Designing a nanobody against an ASPIC/UnbV domain protein

An arginine, long and positively charged, stood on a strand of the target beside a run of hydrophobic residues. The target was an ASPIC/UnbV domain-containing protein from Thermoanaerobaculum, possibly a single domain of it, and the binder was a nanobody of 126 residues. All structures and changes in binding described here were computed, and none was checked by experiment.

Target sequence: MKGYREVKVTLTGKRITCDPDPAVLYYKAGPDCVRFTFPGIPKNVDSVVIRWKDGQRPLFAGMGSAPSSVGSHLPDLITQGNCQVDGRYPYAVELYDAHGQLVAEVDPEVENQGDPP

Starting nanobody: QVQLVESGGGLVQAGDSLRLSCAASGRTSDIFLMAWFRQAPGKEREFVAAIIWSGGSTYYADSVRGRFTISKDNAKNTVNLRMNSLKSEDTAIYYCAAATAIILMRFKFAKFYDYWGQGTQVTVSS

Folding the sequences together gives this model.
Amino acid sequence: MKGYREVKVTLTGKRITCDPDPAVLYYKAGPDCVRFTFPGIPKNVDSVVIRWKDGQRPLFAGMGSAPSSVGSHLPDLITQGNCQVDGRYPYAVELYDAHGQLVAEVDPEVENQGDPP
Amino acid sequence: QVQLVESGGGLVQAGDSLRLSCAASGRTSDIFLMAWFRQAPGKEREFVAAIIWSGGSTYYADSVRGRFTISKDNAKNTVNLRMNSLKSEDTAIYYCAAATAIILMRFKFAKFYDYWGQGTQVTVSS
């Protein structure tokens, strides 16, 4: 692990913002991983699903969690491993309530490359 | 694409043990989480147990905690469910499920899982 780029996930009304989008990773120089944080996410959000788009290779080998760094009821999510393949890796962030109903969804992107230009 | 095939179901008596297996094939490197769900006649599909594929952390429904054990065999891309102290209430079709999505907090919602096996019947007689 050569460090992480924080992606702040916020919700205003039904609009999710991921900042930055795209998240840029440098798997040789770092950062090569993402840390998702959930600042100010409403307490009716009970689950987060990070969904890769069909047909693409996985960017990360896994994901762990850590206590929230931003005072959220949702823990931080930290990706593990980087496939070390250049590309754009679109994904979805989906927020669900305690009943499993979709609250909001957005389709951000990771740009993965070896070194900065 | 991931394909899942369950095996090991059958008819047993209350108090017996049984071991279910789920073989995964295809793009198994895409799997984040494997789980077992079950469905009794006339009821909704319910969560039983889950295992995080890379780290091996396990999670259980309260009704099975202490009696059931989920485990994985990475070399064979299989997930097993050892069911001890079986009760008539455990009678159901047991489904293997896989999620390629990363799920924070709640593993119990079937809609979060992308791939499903055909199911294997477990019947516990008294």

Numbering ran sequentially along each chain and followed no antibody scheme. The arginine was the target's R51, and it formed a salt bridge with the nanobody's D114. Most of the starting interface came from CDR3, where I102 and L104 made backbone hydrogen bonds with the target's I50 and V48, much as neighbouring strands do in a sheet. Each trial mutated the running best, initially this starting design, and was compared with it.

For trial 1, consider F109H, which was predicted to worsen binding. The phenylalanine, in CDR3, had rested against H99 and G100 in a target loop. Histidine keeps a flat ring but is smaller and more polar, so it may have covered that loop less well in this design. The variant could not be placed reliably on the target, which left its new contacts unknown and the starting design in place.

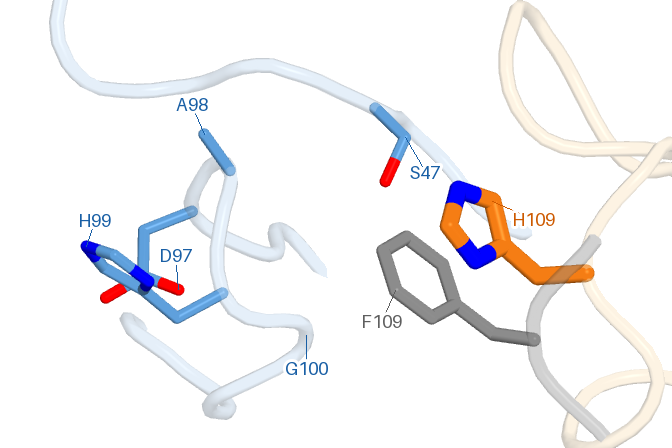
F109H with the target's S47 and D97 to G100, showing the old side chain in gray, the new one in orange and target residues in blue. Each close-up shows one of several predicted models, with close polar atoms joined by dashes; the text counts only contacts that most of the models share.

In trial 2, L104Y/R106F left the modelled hold on the target far looser than that of the running best. L104 had nestled among the target's V48, P75 and L77, while R106 had lain along D46 and S47 and formed a salt bridge with D46. No dependable structure emerged, and the pair was dropped. Two aromatic rings may have crowded this stretch of CDR3, but neither could be blamed separately.

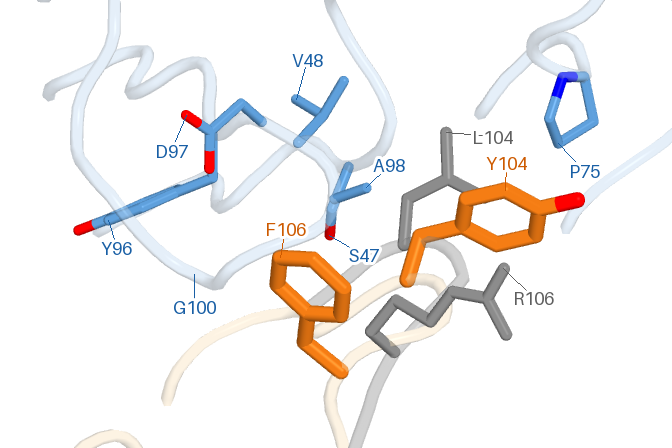
L104Y/R106F with target residues including S47, V48, P75 and Y96.

Introducing A101W/F109Y in trial 3 sharply decreased the predicted affinity. The nanobody's small A101 had touched the target's R51, and F109 had covered H99 and G100. Both mutations added bulk, tryptophan a great deal and tyrosine only a hydroxyl. A clash near R51 was plausible, but with the binding geometry uncertain it remained a guess. Neither mutation was kept.

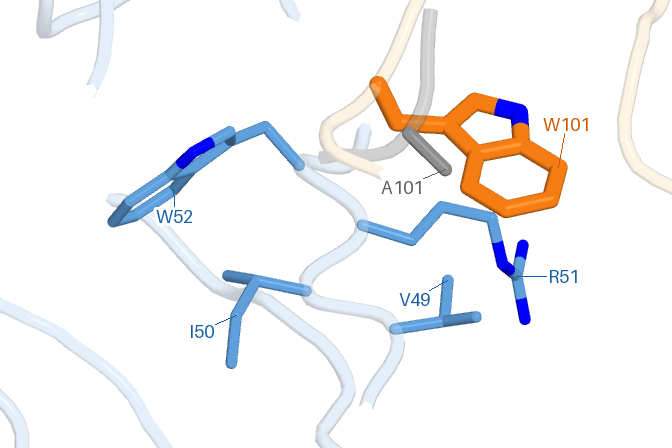
A101W with the target's V49, I50, R51 and W52.

Trial 4 brought D30Y/I102S, which was expected to weaken binding. D30, in CDR1, had leaned on the target's P58, and I102 had met M63 with its side chain while bonding to I50 through its backbone. Serine can offer the same backbone bond but little hydrophobic surface, which may have mattered. The tyrosine could also have been responsible, since the variant had no trustworthy placement. It was set aside.

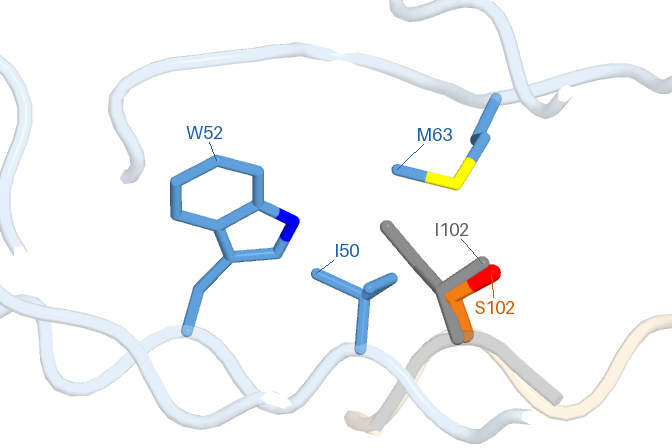
I102S with the target's I50, W52 and M63.

In trial 5, L104I/R106S made the computed grip tighter than that of the running best. I104 preserved the leucine's backbone bond to the target's V48 and its contacts with V48, P75 and L77, and it also reached F38. S106 gave up the salt bridge to D46 and made a backbone hydrogen bond to S47, while the nanobody's I102 gained contact with L77. Isoleucine branches close to the backbone and favours strand geometry, so it may have suited both the pairing and the hydrophobic patch. The credit could not be divided, but the pair evidently did without the arginine's salt bridge. Both mutations were carried forward.

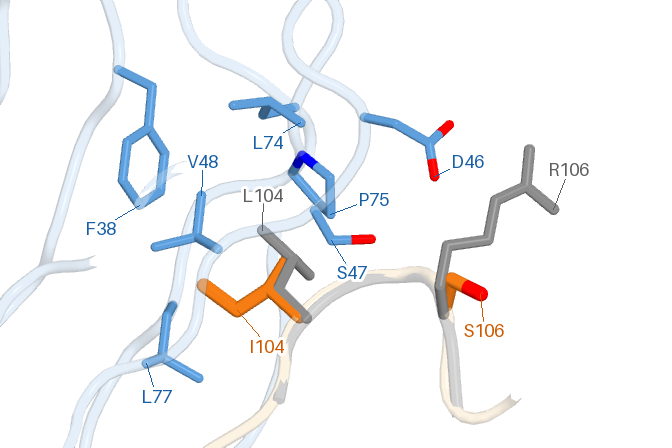
L104I/R106S with target residues including F38, D46, S47, V48, P75 and L77.

Introducing I102A/K111M/F112N in trial 6 greatly lowered the predicted affinity. I102 had touched the target's M63 and L77, K111 had lain against Y96 and hydrogen bonded to the backbone of G100, and F112 had covered S47, V49 and Y96. The mutations shrank one hydrophobic side chain, removed an amino group and replaced a ring with a polar amide. Any of these could have hurt, and no convincing complex was obtained to distinguish them. All were discarded.

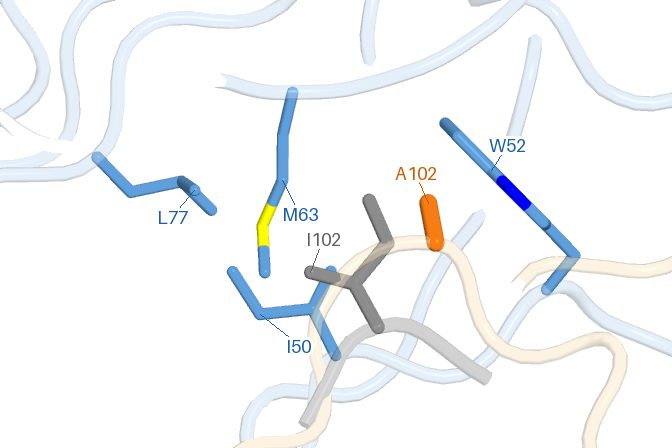
I102A, laid onto the earlier design's pose, with the target's I50, W52, M63 and L77.

For trial 7, consider I103T, which was predicted to worsen binding greatly. This CDR3 isoleucine had only grazed the target's V48, V49 and M63, and threonine still grazed the valines. Its neighbours changed more: I104 lost F38, M105 lost P75, and S106 traded its backbone bond to S47 for a different hydrogen bond to that residue. The isoleucine may have supported the shape of the loop, a job for which a smaller, polar threonine was less suited. Although it hardly touched the target, I103 stayed.

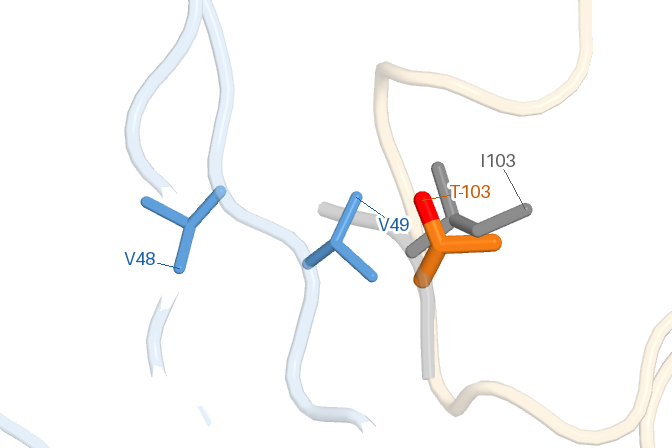
I103T with the target's V48 and V49.

In trial 8, D114S left the modelled hold looser than that of the running best. The aspartate's salt bridge with the target's R51 gave way to a faint touch from serine. The nanobody's I102 and M105 also lost L77 and P75 respectively, and a new hydrogen bond from its R27 to the backbone of the target's Q56 did not make up the difference. A short, neutral side chain was probably a poor partner for the arginine, and D114 was retained.

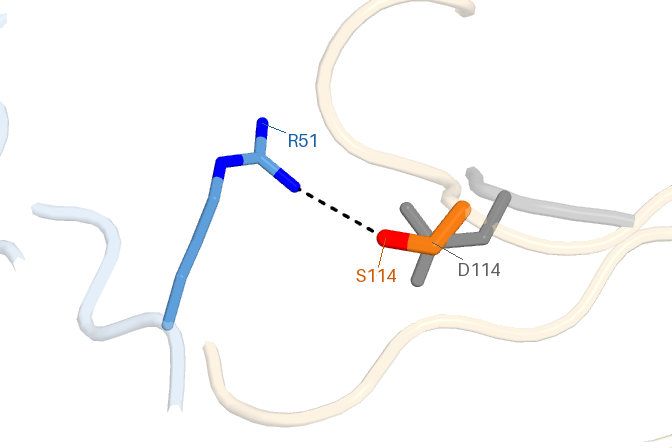
D114S with the target's R51.

Introducing F109D in trial 9 decreased the expected affinity by a large margin, and it was not adopted. The ring that had covered the target's H99 and G100 became a short carboxylate, and the nanobody's position could no longer be predicted with confidence. Aspartate offered little flat surface and brought a negative charge near the target's D97. Either might explain why the setback was greater than with histidine, which was at least a ring.

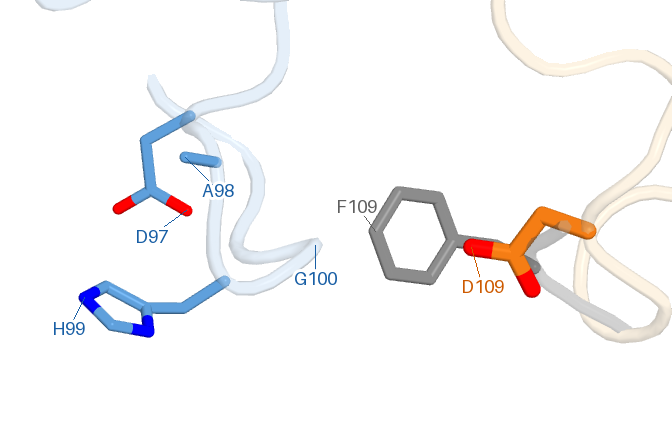
F109D with the target's D97, A98, H99 and G100.

Trial 10 brought K111V, which was computed to weaken binding severely. Lysine had stretched along the target's Y96 and donated a hydrogen bond to the backbone of G100, whereas valine merely brushed R51 and G100. The position seemed to need length and a donor at the tip, and valine had neither. The running best kept K111.

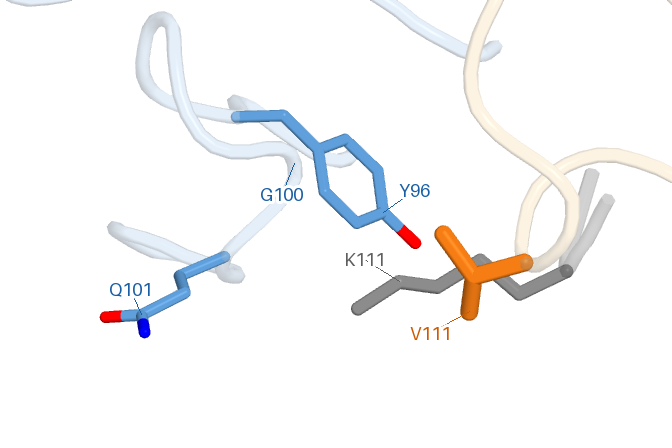
K111V with the target's Y96, G100 and Q101.

In trial 11, M105G left the predicted hold tighter than that of the running best. The CDR3 methionine had rested on the target's L74 and P75, while glycine came only lightly against D46 and S47. The contacts did not explain the gain, since hydrophobic packing was lost. Glycine allows backbone angles that other residues resist, so it may have relieved strain in the loop. M105G was carried forward.

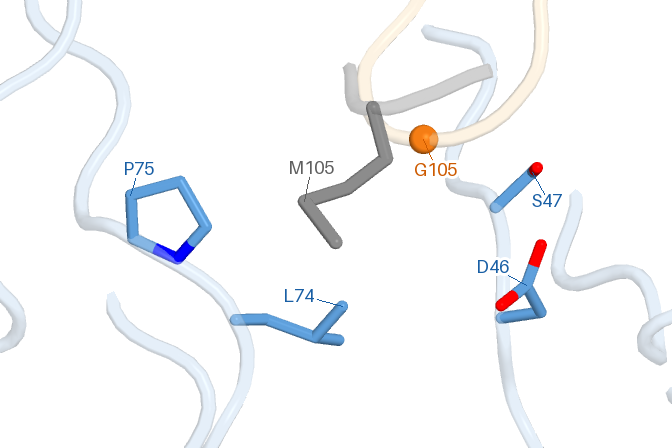
M105G with the target's D46, S47, L74 and P75.

Introducing D30Q/K108R/F109H in trial 12 increased the predicted affinity. D30 had by then been only skimming the target's P58, and Q30 settled against R57. K108 had scarcely reached A98, but R108 bonded to its backbone and formed a salt bridge with D46, as suits a broad guanidinium group with several donors. H109 kept the phenylalanine's contacts with H99 and G100 and added its own hydrogen bond to the A98 backbone. Elsewhere, the nanobody's F32 gained A61 and L77, its T100 made a backbone bond to R57, and its I102 lost M63.

All three mutations were carried forward, with none individually credited. F109H alone had been unfavourable in the starting design. Here it may have benefited from its changed neighbours, or the other mutations may have outweighed its cost.

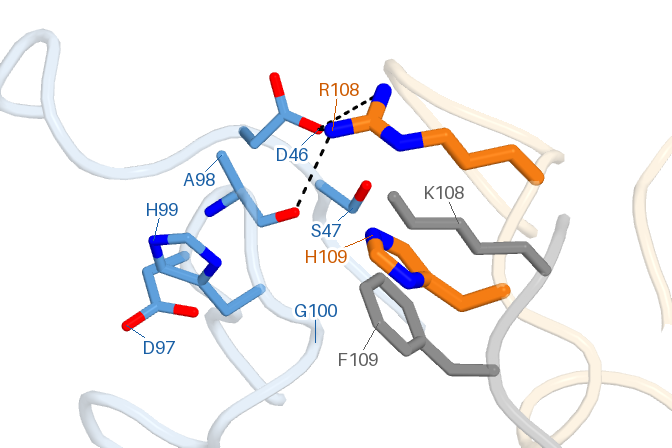
F109H/K108R with the target's D46, S47 and D97 to G100.

For trial 13, consider A101Y/S106Y, which was predicted to worsen binding greatly. The tyrosines preserved the local interactions, Y101 touching the target's R51 and Y106 keeping the backbone bond to S47. The losses came elsewhere in the nanobody: Q30 left R57, F32 left L77, and R108 lost its salt bridge with D46. The added bulk may have shifted the whole binder, which would fit the earlier trials with aromatics at these positions, though neither position was ever changed alone. The pair was rejected.

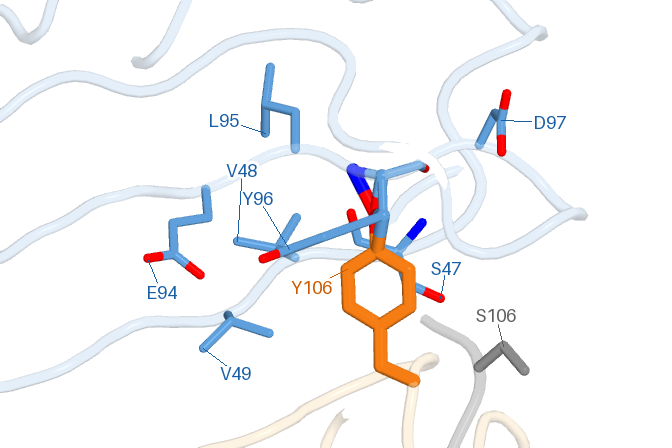
S106Y with the target's S47 to V49 and E94 to D97.

In trial 14, S29L left the computed hold about as it was. The CDR1 serine had been at the fringe of the target's F60, and leucine made only glancing contact with F60 and A61, although the nanobody's F32 picked up M63. The position probably lay too far out for extra hydrophobic surface to count, and the running best was unchanged.

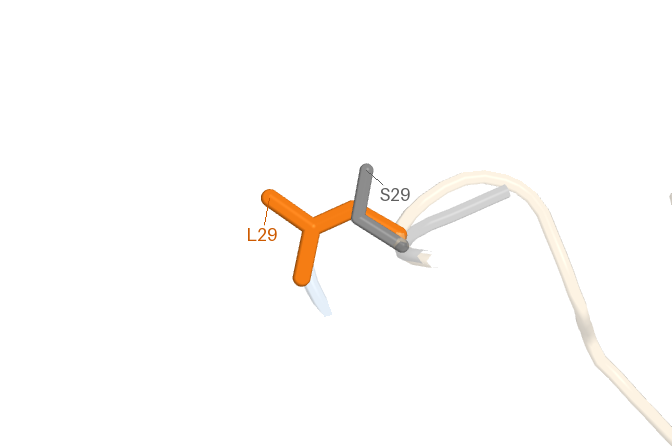
S29L, with no target residue close enough to be drawn.

Introducing T100Y in trial 15 left the predicted affinity essentially unchanged. The nanobody's T100, in CDR3, had hydrogen bonded to the target's R57, in part through its backbone, while tyrosine found no stable contact. The contacts did not explain this tolerance, though hydrogen bonds exposed to water often contribute little. T100 remained.

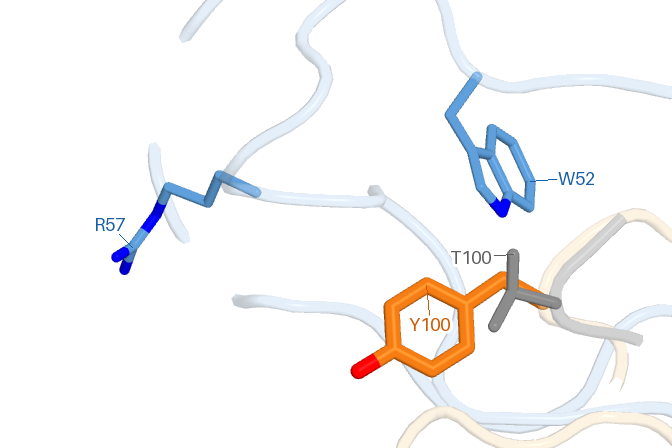
T100Y with the target's W52 and R57.

The best design overall was that of trial 12, carrying D30Q/L104I/M105G/R106S/K108R/F109H. It was predicted to bind far better than the starting nanobody, and its interface was modelled with confidence.

Final nanobody: QVQLVESGGGLVQAGDSLRLSCAASGRTSQIFLMAWFRQAPGKEREFVAAIIWSGGSTYYADSVRGRFTISKDNAKNTVNLRMNSLKSEDTAIYYCAAATAIIIGSFRHAKFYDYWGQGTQVTVSS

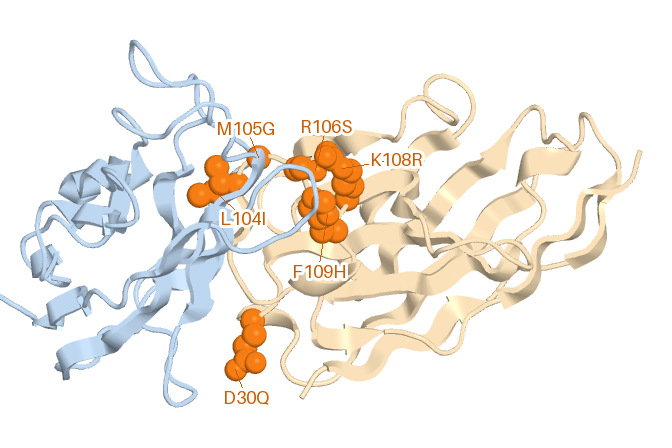
The whole final complex, with the target in pale blue, the binder in pale orange and the side chains that differ from the start as orange spheres.

The predictions favoured a CDR3 that paired its backbone with the target's V48 and I50 and presented hydrophobic side chains to the nearby F38, P75 and L77. On the binder, that meant isoleucines at 102 and 104, supported by I103, followed by glycine at 105 and a small serine at 106. Around this core they favoured an acid at 114 for the target's R51 and a long donor at 111 for its G100 backbone. The best design also had an arginine at 108 for D46, a ring at 109 over H99 and G100, and a phenylalanine at 112 over V49 and Y96, although the evidence for 102, 104, 106, 108 and 112 came only from combined mutations.

Binder positions 29 and 100 tolerated the substitutions tried. The changes to avoid, by these predictions, were threonine at 103, aspartate at 109, valine at 111, loss of the charge at 114, and combinations that put large aromatics at 101, 104 or 106.